Mutations in a minibinder for Propionispora deoxyribose-phosphate aldolase

The target was deoxyribose-phosphate aldolase from Propionispora, with this sequence: MLTKRELAQMIDHSLLKPDASYEDVARACQECIDFNFKTLSVHSGLVKRAADILAGTGVGIDATAGFPLGAMSTKAKVFETSDVFNNGATEVDIVINLGALKAKDYELVRYDIQEVVKAAAGNIVKVILENYYLTPKEIAVACKLCEEAGAHFVKTSTGFAPSGAVLADVRLMRQSVSPAVAVKVAGGVTTLKDMLNFLEAGATRCGTSKSLKIMAEYEAYENR

The starting minibinder was: MSTPEEKVRAVARSLPPDADPIEVWDRVMEALGGDVLLVLDVAEELRGIPQIDRMLRFLASPRR

Modelled complex:
Amino acid sequence: MLTKRELAQMIDHSLLKPDASYEDVARACQECIDFNFKTLSVHSGLVKRAADILAGTGVGIDATAGFPLGAMSTKAKVFETSDVFNNGATEVDIVINLGALKAKDYELVRYDIQEVVKAAAGNIVKVILENYYLTPKEIAVACKLCEEAGAHFVKTSTGFAPSGAVLADVRLMRQSVSPAVAVKVAGGVTTLKDMLNFLEAGATRCGTSKSLKIMAEYEAYENR
Amino acid sequence: MSTPEEKVRAVARSLPPDADPIEVWDRVMEALGGDVLLVLDVAEELRGIPQIDRMLRFLASPRR
Repeated sequence: MLTKRELAQMIDHSLLKPDASYEDVARACQECIDFNFKTLSVHSGLVKRAADILAGTGVGIDATAGFPLGAMSTKAKVFETSDVFNNGATEVDIVINLGALKAKDYELVRYDIQEVVKAAAGNIVKVILENYYLTPKEIAVACKLCEEAGAHFVKTSTGFAPSGAVLADVRLMRQSVSPAVAVKVAGGVTTLKDMLNFLEAGATRCGTSKSLKIMAEYEAYENR
Repeated sequence: MSTPEEKVRAVARSLPPDADPIEVWDRVMEALGGDVLLVLDVAEELRGIPQIDRMLRFLASPRR
């Protein structure tokens, strides 16, 4: 059984609602400090504010770029990627160019990710596939393109599609990349039981806005 | 030396027609050396075999 700290270090604590206030950012930062979450996940415009609060705490910032749609130009994704790292992010989650993937324009899909990885300059890049829109073969192909392009994680879902994480998809993603590439699960992960099932399927990071609920369930289970 | 198709047929014959799709997938993956794309391509060629059809439906995700 994972310890409480080990569980918390697998959580990217998400504040991605479009109307997040500056008070919401401060509260989410304090929650990360209190529970030892791995990162705070925020949109690019909030990175510098979060970094100022989190300085010296050991909590990282997992920014978004090209999020949630993935449809913006490669230059726009690269600029946003450079911007978040210049402002204090330690990781970035980007969204694959879904249209290019559906068009089987694999050269563009790979190039799009490669340019983001280059802009990240050795920092962690996680590529969201948005599995809701993909067939199993498209998931497997996308995973291999992500690894070829130098992504550090393949990630299931933004949380903005009609549905999110599916256990079969996490298993498929884990099997579609080498051990050098990790799997992140996100999108509707709201309970400890579900998180543990996704970890068993091969995920090593979880993005969730329900982190406090999950930790409360862990404490209740541990004290039974 | 068995072809990938022959290996998958052998896995299917070794399992009941209503075998757990996860078990079918794991066995086929093992038989083909963990090559996910090869497994998916060969399985598509073998539609009509109950174990393979169930495996492919499971993989296509309940959300679609």

All structures and outcomes here came from computed predictions of the interface, not from measurements.

The first candidate carried S61A, in the loop at the binder's C-terminal end. Its parent, meaning the best design so far, was the starting sequence, which could not be placed reliably on the target, so S61 had no known partners. Predicted binding of the S61A variant was on par with the parent's. Removing the hydroxyl left the placement just as uncertain, and the mutation was not kept.

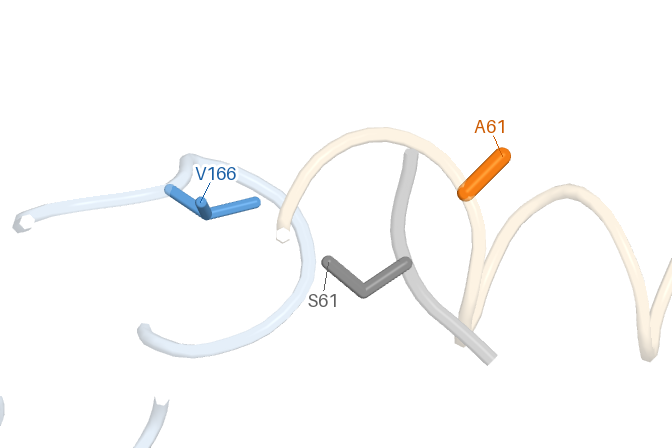
S61A near the target's V166, with the old side chain in gray, the new one in orange and target residues in blue. Here and below, any dashes link polar atoms that lie close in one sampled model; the description keeps to bonds found in a majority of the models.

L59K put a positive charge in place of a leucine in the binder's fourth helix, also without established contacts. According to the model, it decreased binding. The lysine variant had no dependable docking position either, so there were no contacts to explain the drop.

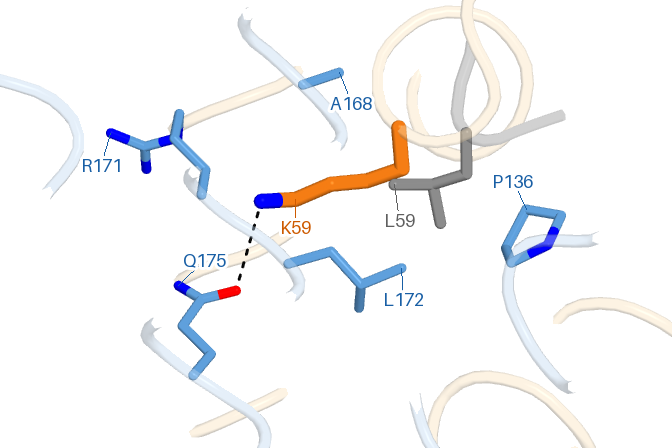
L59K with the target's P136, A168, R171, L172 and Q175.

R63L swapped an arginine in the binder's tail, whose partners were unknown, for a hydrophobic residue. Compared with the parent, it produced looser predicted binding. Leucine lacks arginine's charge and side-chain hydrogen bond donors, but with the complex still unresolved, any link to that loss was a guess.

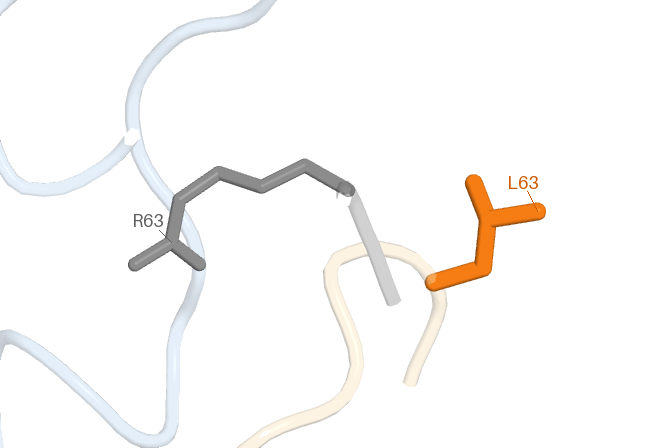
R63L, with the old binder laid onto the new pose and no target residue near enough to draw.

M29N replaced a methionine in the binder's second helix, with no assignable contacts, by a shorter, polar residue. The mutation was predicted to weaken the interaction. No clear binding mode emerged. Asparagine is less hydrophobic and less suited to helices than methionine, and either property might have mattered.

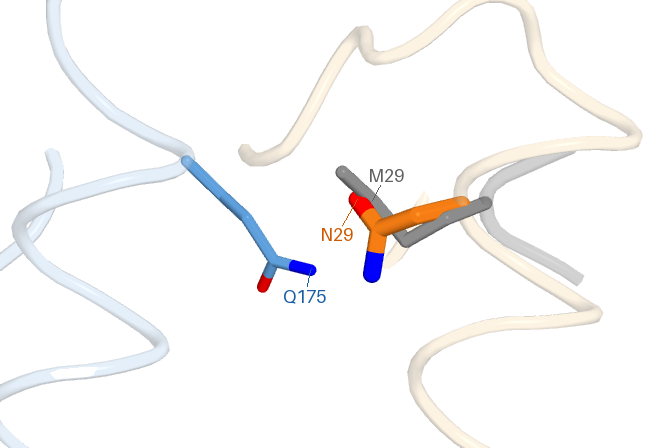
M29N beside the target's Q175.

R63Q changed the same unplaced tail arginine to a neutral, polar residue. With this mutation, the modelled association seemed to hold. The binder still had no settled site. Glutamine may have fared better than leucine because it can form side-chain hydrogen bonds, though no contact supported that idea.

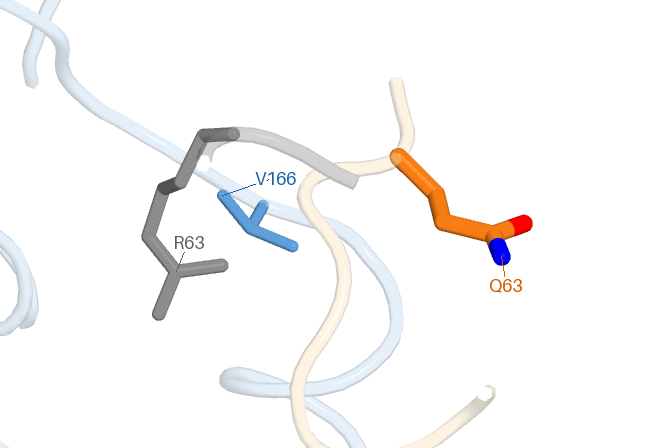
R63Q near the target's V166, with the old binder laid onto the new pose.

I22A trimmed an isoleucine in the binder's second helix, again with no defined partners. The variant's computed binding was level with the parent's. Since neither design docked convincingly, the tie said little about what this position would need in a formed interface.

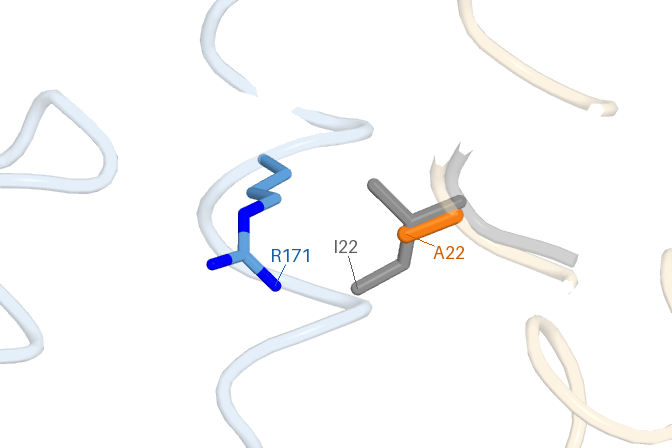
I22A beside the target's R171.

R63I put a branched hydrophobic residue in place of the tail arginine, whose contacts remained undefined. In the model, this reduced binding, and the placement stayed unreliable. Both hydrophobic replacements had now fallen behind while glutamine had not, which hinted at a preference for polar chemistry here.

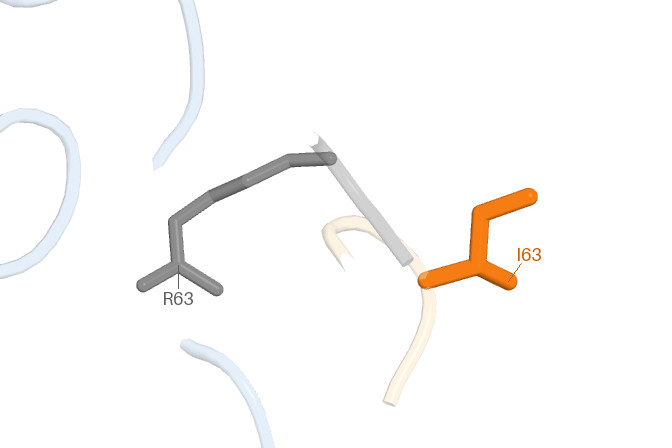
R63I, with the old binder laid onto the new pose and no target residue within drawing range.

L37D introduced a negative charge in the binder's third helix, where the leucine had no identifiable partner. It gave predicted binding equivalent to the parent's. The aspartate made no contact that could be trusted, and the starting sequence remained the parent.

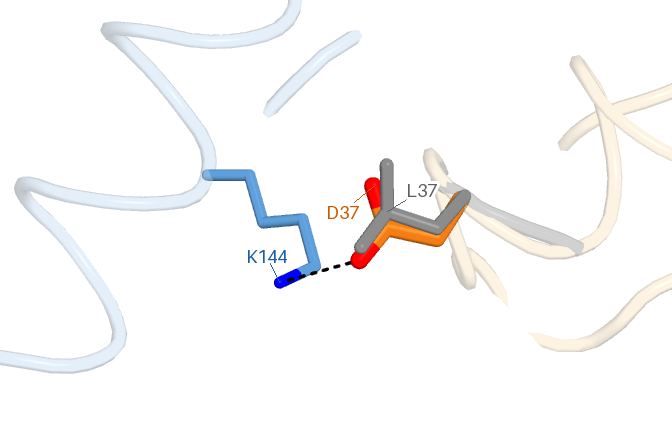
L37D near the target's K144, with the old binder laid onto the new pose.

D26Q exchanged an aspartate in the binder's second helix, likewise without known contacts, for a longer, neutral amide. This was predicted to strengthen the interaction greatly. The binder now took up a well-defined position on a mostly helical patch of the target, with its Q26 resting against the target's Q175. That contact alone hardly explained so large a gain. Removing a charge that is costly to bury may have helped, as may glutamine's greater preference for helices. The D26Q design became the parent.

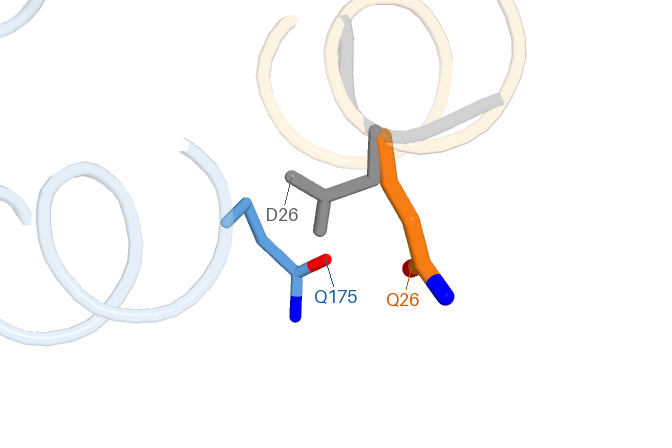
D26Q beside the target's Q175, with the old binder laid onto the new pose.

V36S altered a valine in the binder's third helix that sat against the target's A140, V141 and K144. With serine there, the predicted association appeared to deteriorate. S36 only grazed A140 and K144 and no longer reached V141, and although the binder's L37 picked up contact with V141, that did not compensate. The small, polar side chain probably left this largely nonpolar surface poorly covered.

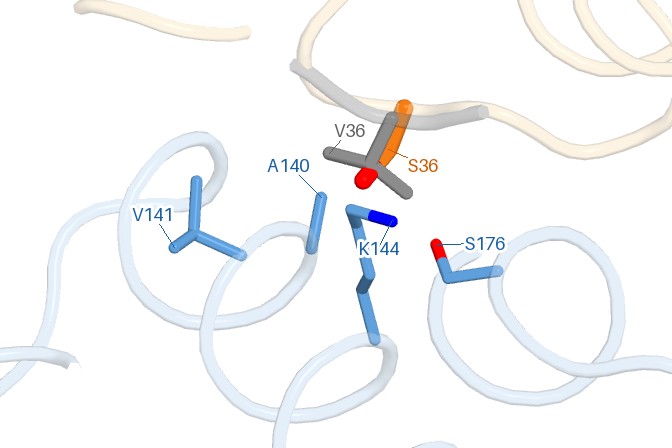
V36S with the target's A140, V141, K144 and S176.

L59Y enlarged the binder leucine that lay against the target's P136 and K137 and made a backbone-to-backbone hydrogen bond with K137. The variant's modelled binding was comparable to the parent's. The binder shifted, however, and Y59 lay against the target's R171 and Q175 instead. The binder's W25 gained a hydrogen bond to Q175, its L37 reached V141, and its D41 formed a salt bridge with K137. Meanwhile, its D20 lost a salt bridge with R171, and its I22 lost contact with A168 and R171. The gains and losses apparently cancelled, and leucine was retained.

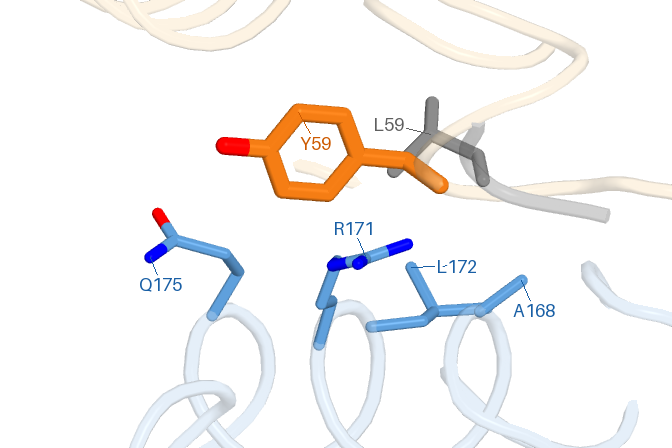
L59Y with the target's A168, R171, L172 and Q175, the old binder laid onto the new pose.

W25F changed a tryptophan in the binder's second helix that contacted the target's A140, L172 and Q175, and hydrogen-bonded to S176 and the backbone of Q175. According to the model, it decreased binding sharply. The binder could no longer be placed with any confidence. Phenylalanine is aromatic too, but it is smaller and lacks the indole NH, so the site probably depended on tryptophan's bulk, its hydrogen bonding or both. The mutation did not separate these possibilities.

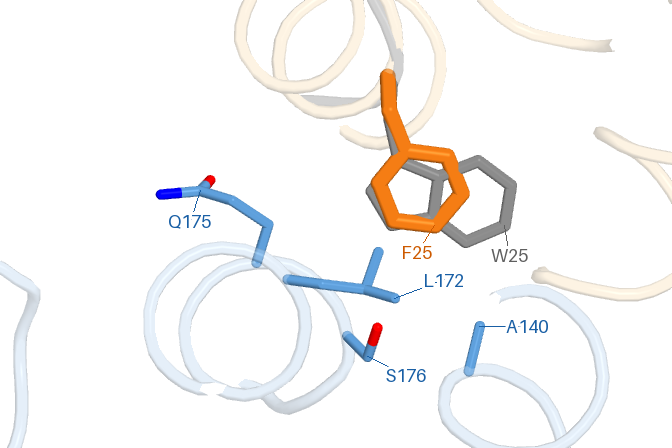
W25F with the target's A140, L172, Q175 and S176.

L37F placed an aromatic ring in the binder's third helix, where the leucine had leaned on the target's K144. Relative to the parent, it produced tighter predicted binding. F37 lay against the target's Y106 and V141 instead, which probably suited a large hydrophobic side chain better than the flexible lysine had. The earlier tie with aspartate had come before there was a defined interface, so it did not test this fit. L37F was carried forward, making D26Q/L37F the parent.

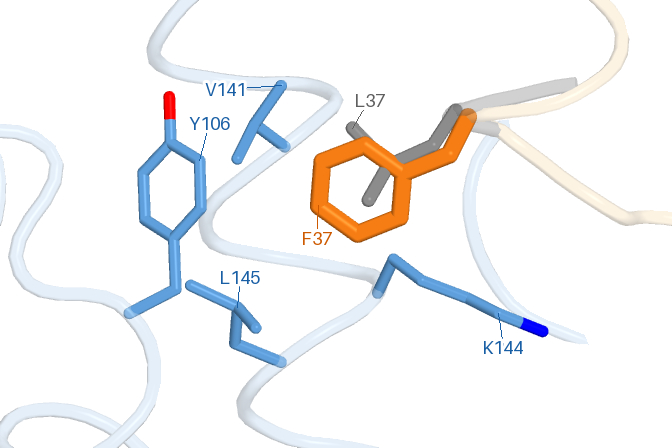
L37F with the target's Y106, V141, K144 and L145.

R63S shortened the binder's tail arginine, which in this parent hydrogen-bonded to the backbone of the target's N131 and L134, lay along Y132 and formed a salt bridge with D169. The change was predicted to weaken the interaction. S63 merely touched the target's Y133 and L134. The tail rearranged so that the binder's S61 met P136, while its R64 took over the D169 salt bridge and made a backbone hydrogen bond with Y132. Since the salt bridge was replaced, the loss more likely reflected arginine's reach and hydrogen bonds than its charge alone. That would also fit the earlier results with leucine, isoleucine and the long, polar glutamine, though those lacked reliable structures.

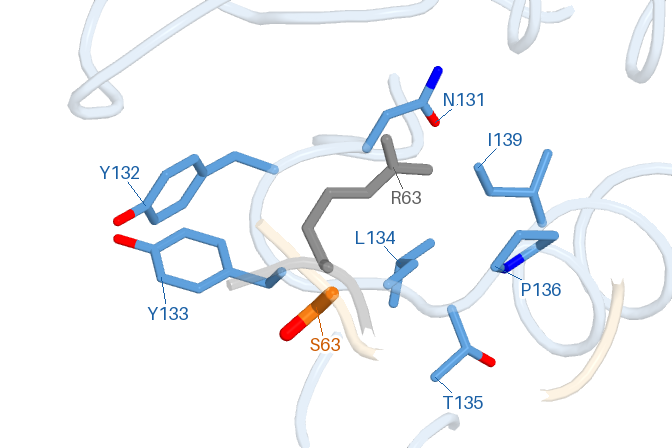
R63S with the target's N131, Y132, Y133, L134, T135, P136 and I139.

I22D put a carboxylate in place of the binder isoleucine that rested on the target's A168 and R171. With it, the computed association seemed to deteriorate badly. D22 only brushed R171 and Q175, and made no salt bridge despite the nearby arginine. The binder also lost the salt bridge from its D20 to R171 and the hydrogen bond from its W25 to the Q175 backbone. The isoleucine had probably supplied a nonpolar fit against the alanine and the arginine's hydrocarbon stem, holding its neighbors in position.

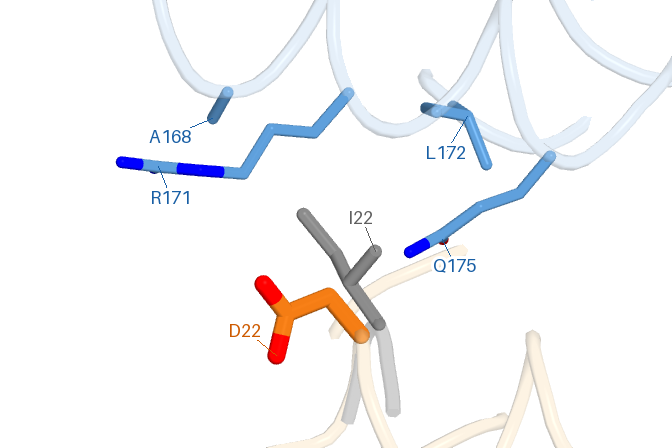
I22D with the target's A168, R171, L172 and Q175.

I22Y replaced that same isoleucine, in contact with the target's A168 and R171, with a large aromatic residue. The variant's predicted binding was far weaker than the parent's. Y22 still touched both residues, but the binder's W25 again lost its hydrogen bond to the Q175 backbone. Together with I22D, this suggested that both shape and chemistry mattered at position 22, perhaps because a poor fit there displaced the tryptophan. Alanine had been tolerated only in a design with no defined interface to disturb.

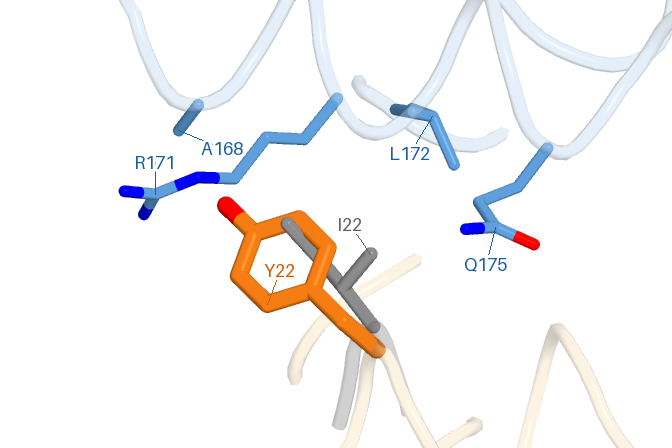
I22Y with the target's A168, R171, L172 and Q175.

A60N added a polar amide in the binder's fourth helix, where the alanine had made no consistent contact with the target. According to the model, it increased binding. N60 formed a hydrogen bond with the target's K137, a residue already engaged by the binder's L40 and L59. The likely benefit was an added polar link from a position that had been idle. The mutation was kept.

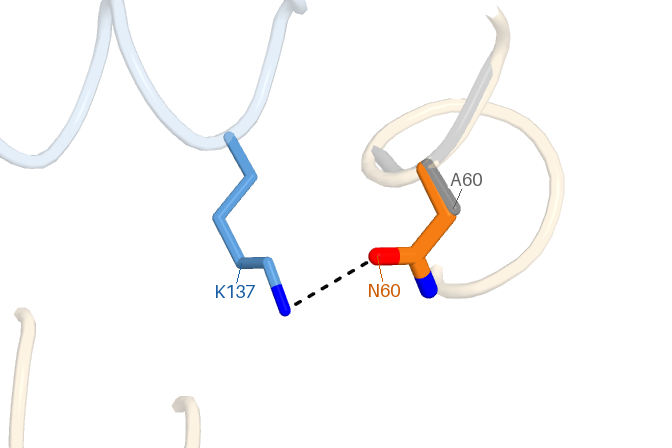
A60N with the target's K137.

The best design overall was D26Q/L37F/A60N, which had a confidently modelled interface and was predicted to bind far better than the starting sequence: MSTPEEKVRAVARSLPPDADPIEVWQRVMEALGGDVFLVLDVAEELRGIPQIDRMLRFLNSPRR

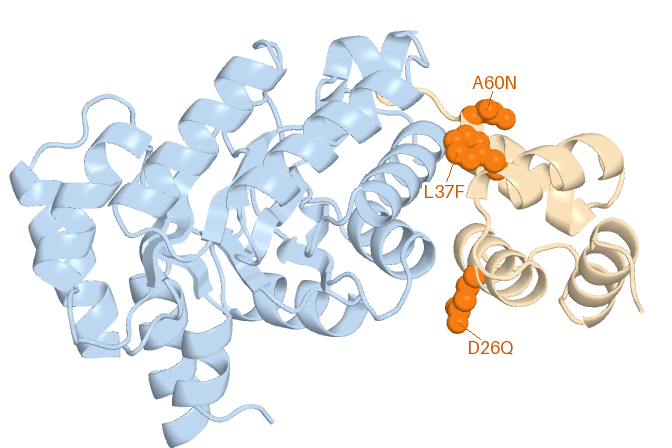
The whole final complex, with the target in pale blue, the binder in pale orange and the side chains that differ from the start as orange spheres.

For this target, the predictions favored a tryptophan at binder position 25, covering the target's A140 and L172 and hydrogen-bonding to Q175 and S176. Beside it they favored a branched aliphatic residue, isoleucine, at 22 against A168 and R171, and neutral glutamine rather than aspartate at 26 against Q175. On the third helix they favored hydrophobic side chains, with valine at 36 over the target's A140, V141 and K144, and phenylalanine at 37 against Y106 and V141.

Toward the binder's C terminus, the preferred residues were polar: asparagine at 60 to hydrogen-bond with the target's K137, and arginine at 63 to reach D169 and the backbone of N131 and L134. The binder's L59 lay on P136 and K137, and tyrosine there shifted the pose without a net gain. The binder's D20, M29, L40, F58 and R64 completed the modelled interface, but none was mutated in a docked design, so their importance was less certain.

The predictions argued most strongly against phenylalanine at binder position 25, against aspartate or tyrosine at 22, and against keeping aspartate at 26. They also disfavored serine at 36 or 63 and, on the weaker evidence of undocked designs, leucine or isoleucine at 63, lysine at 59 and asparagine at 29.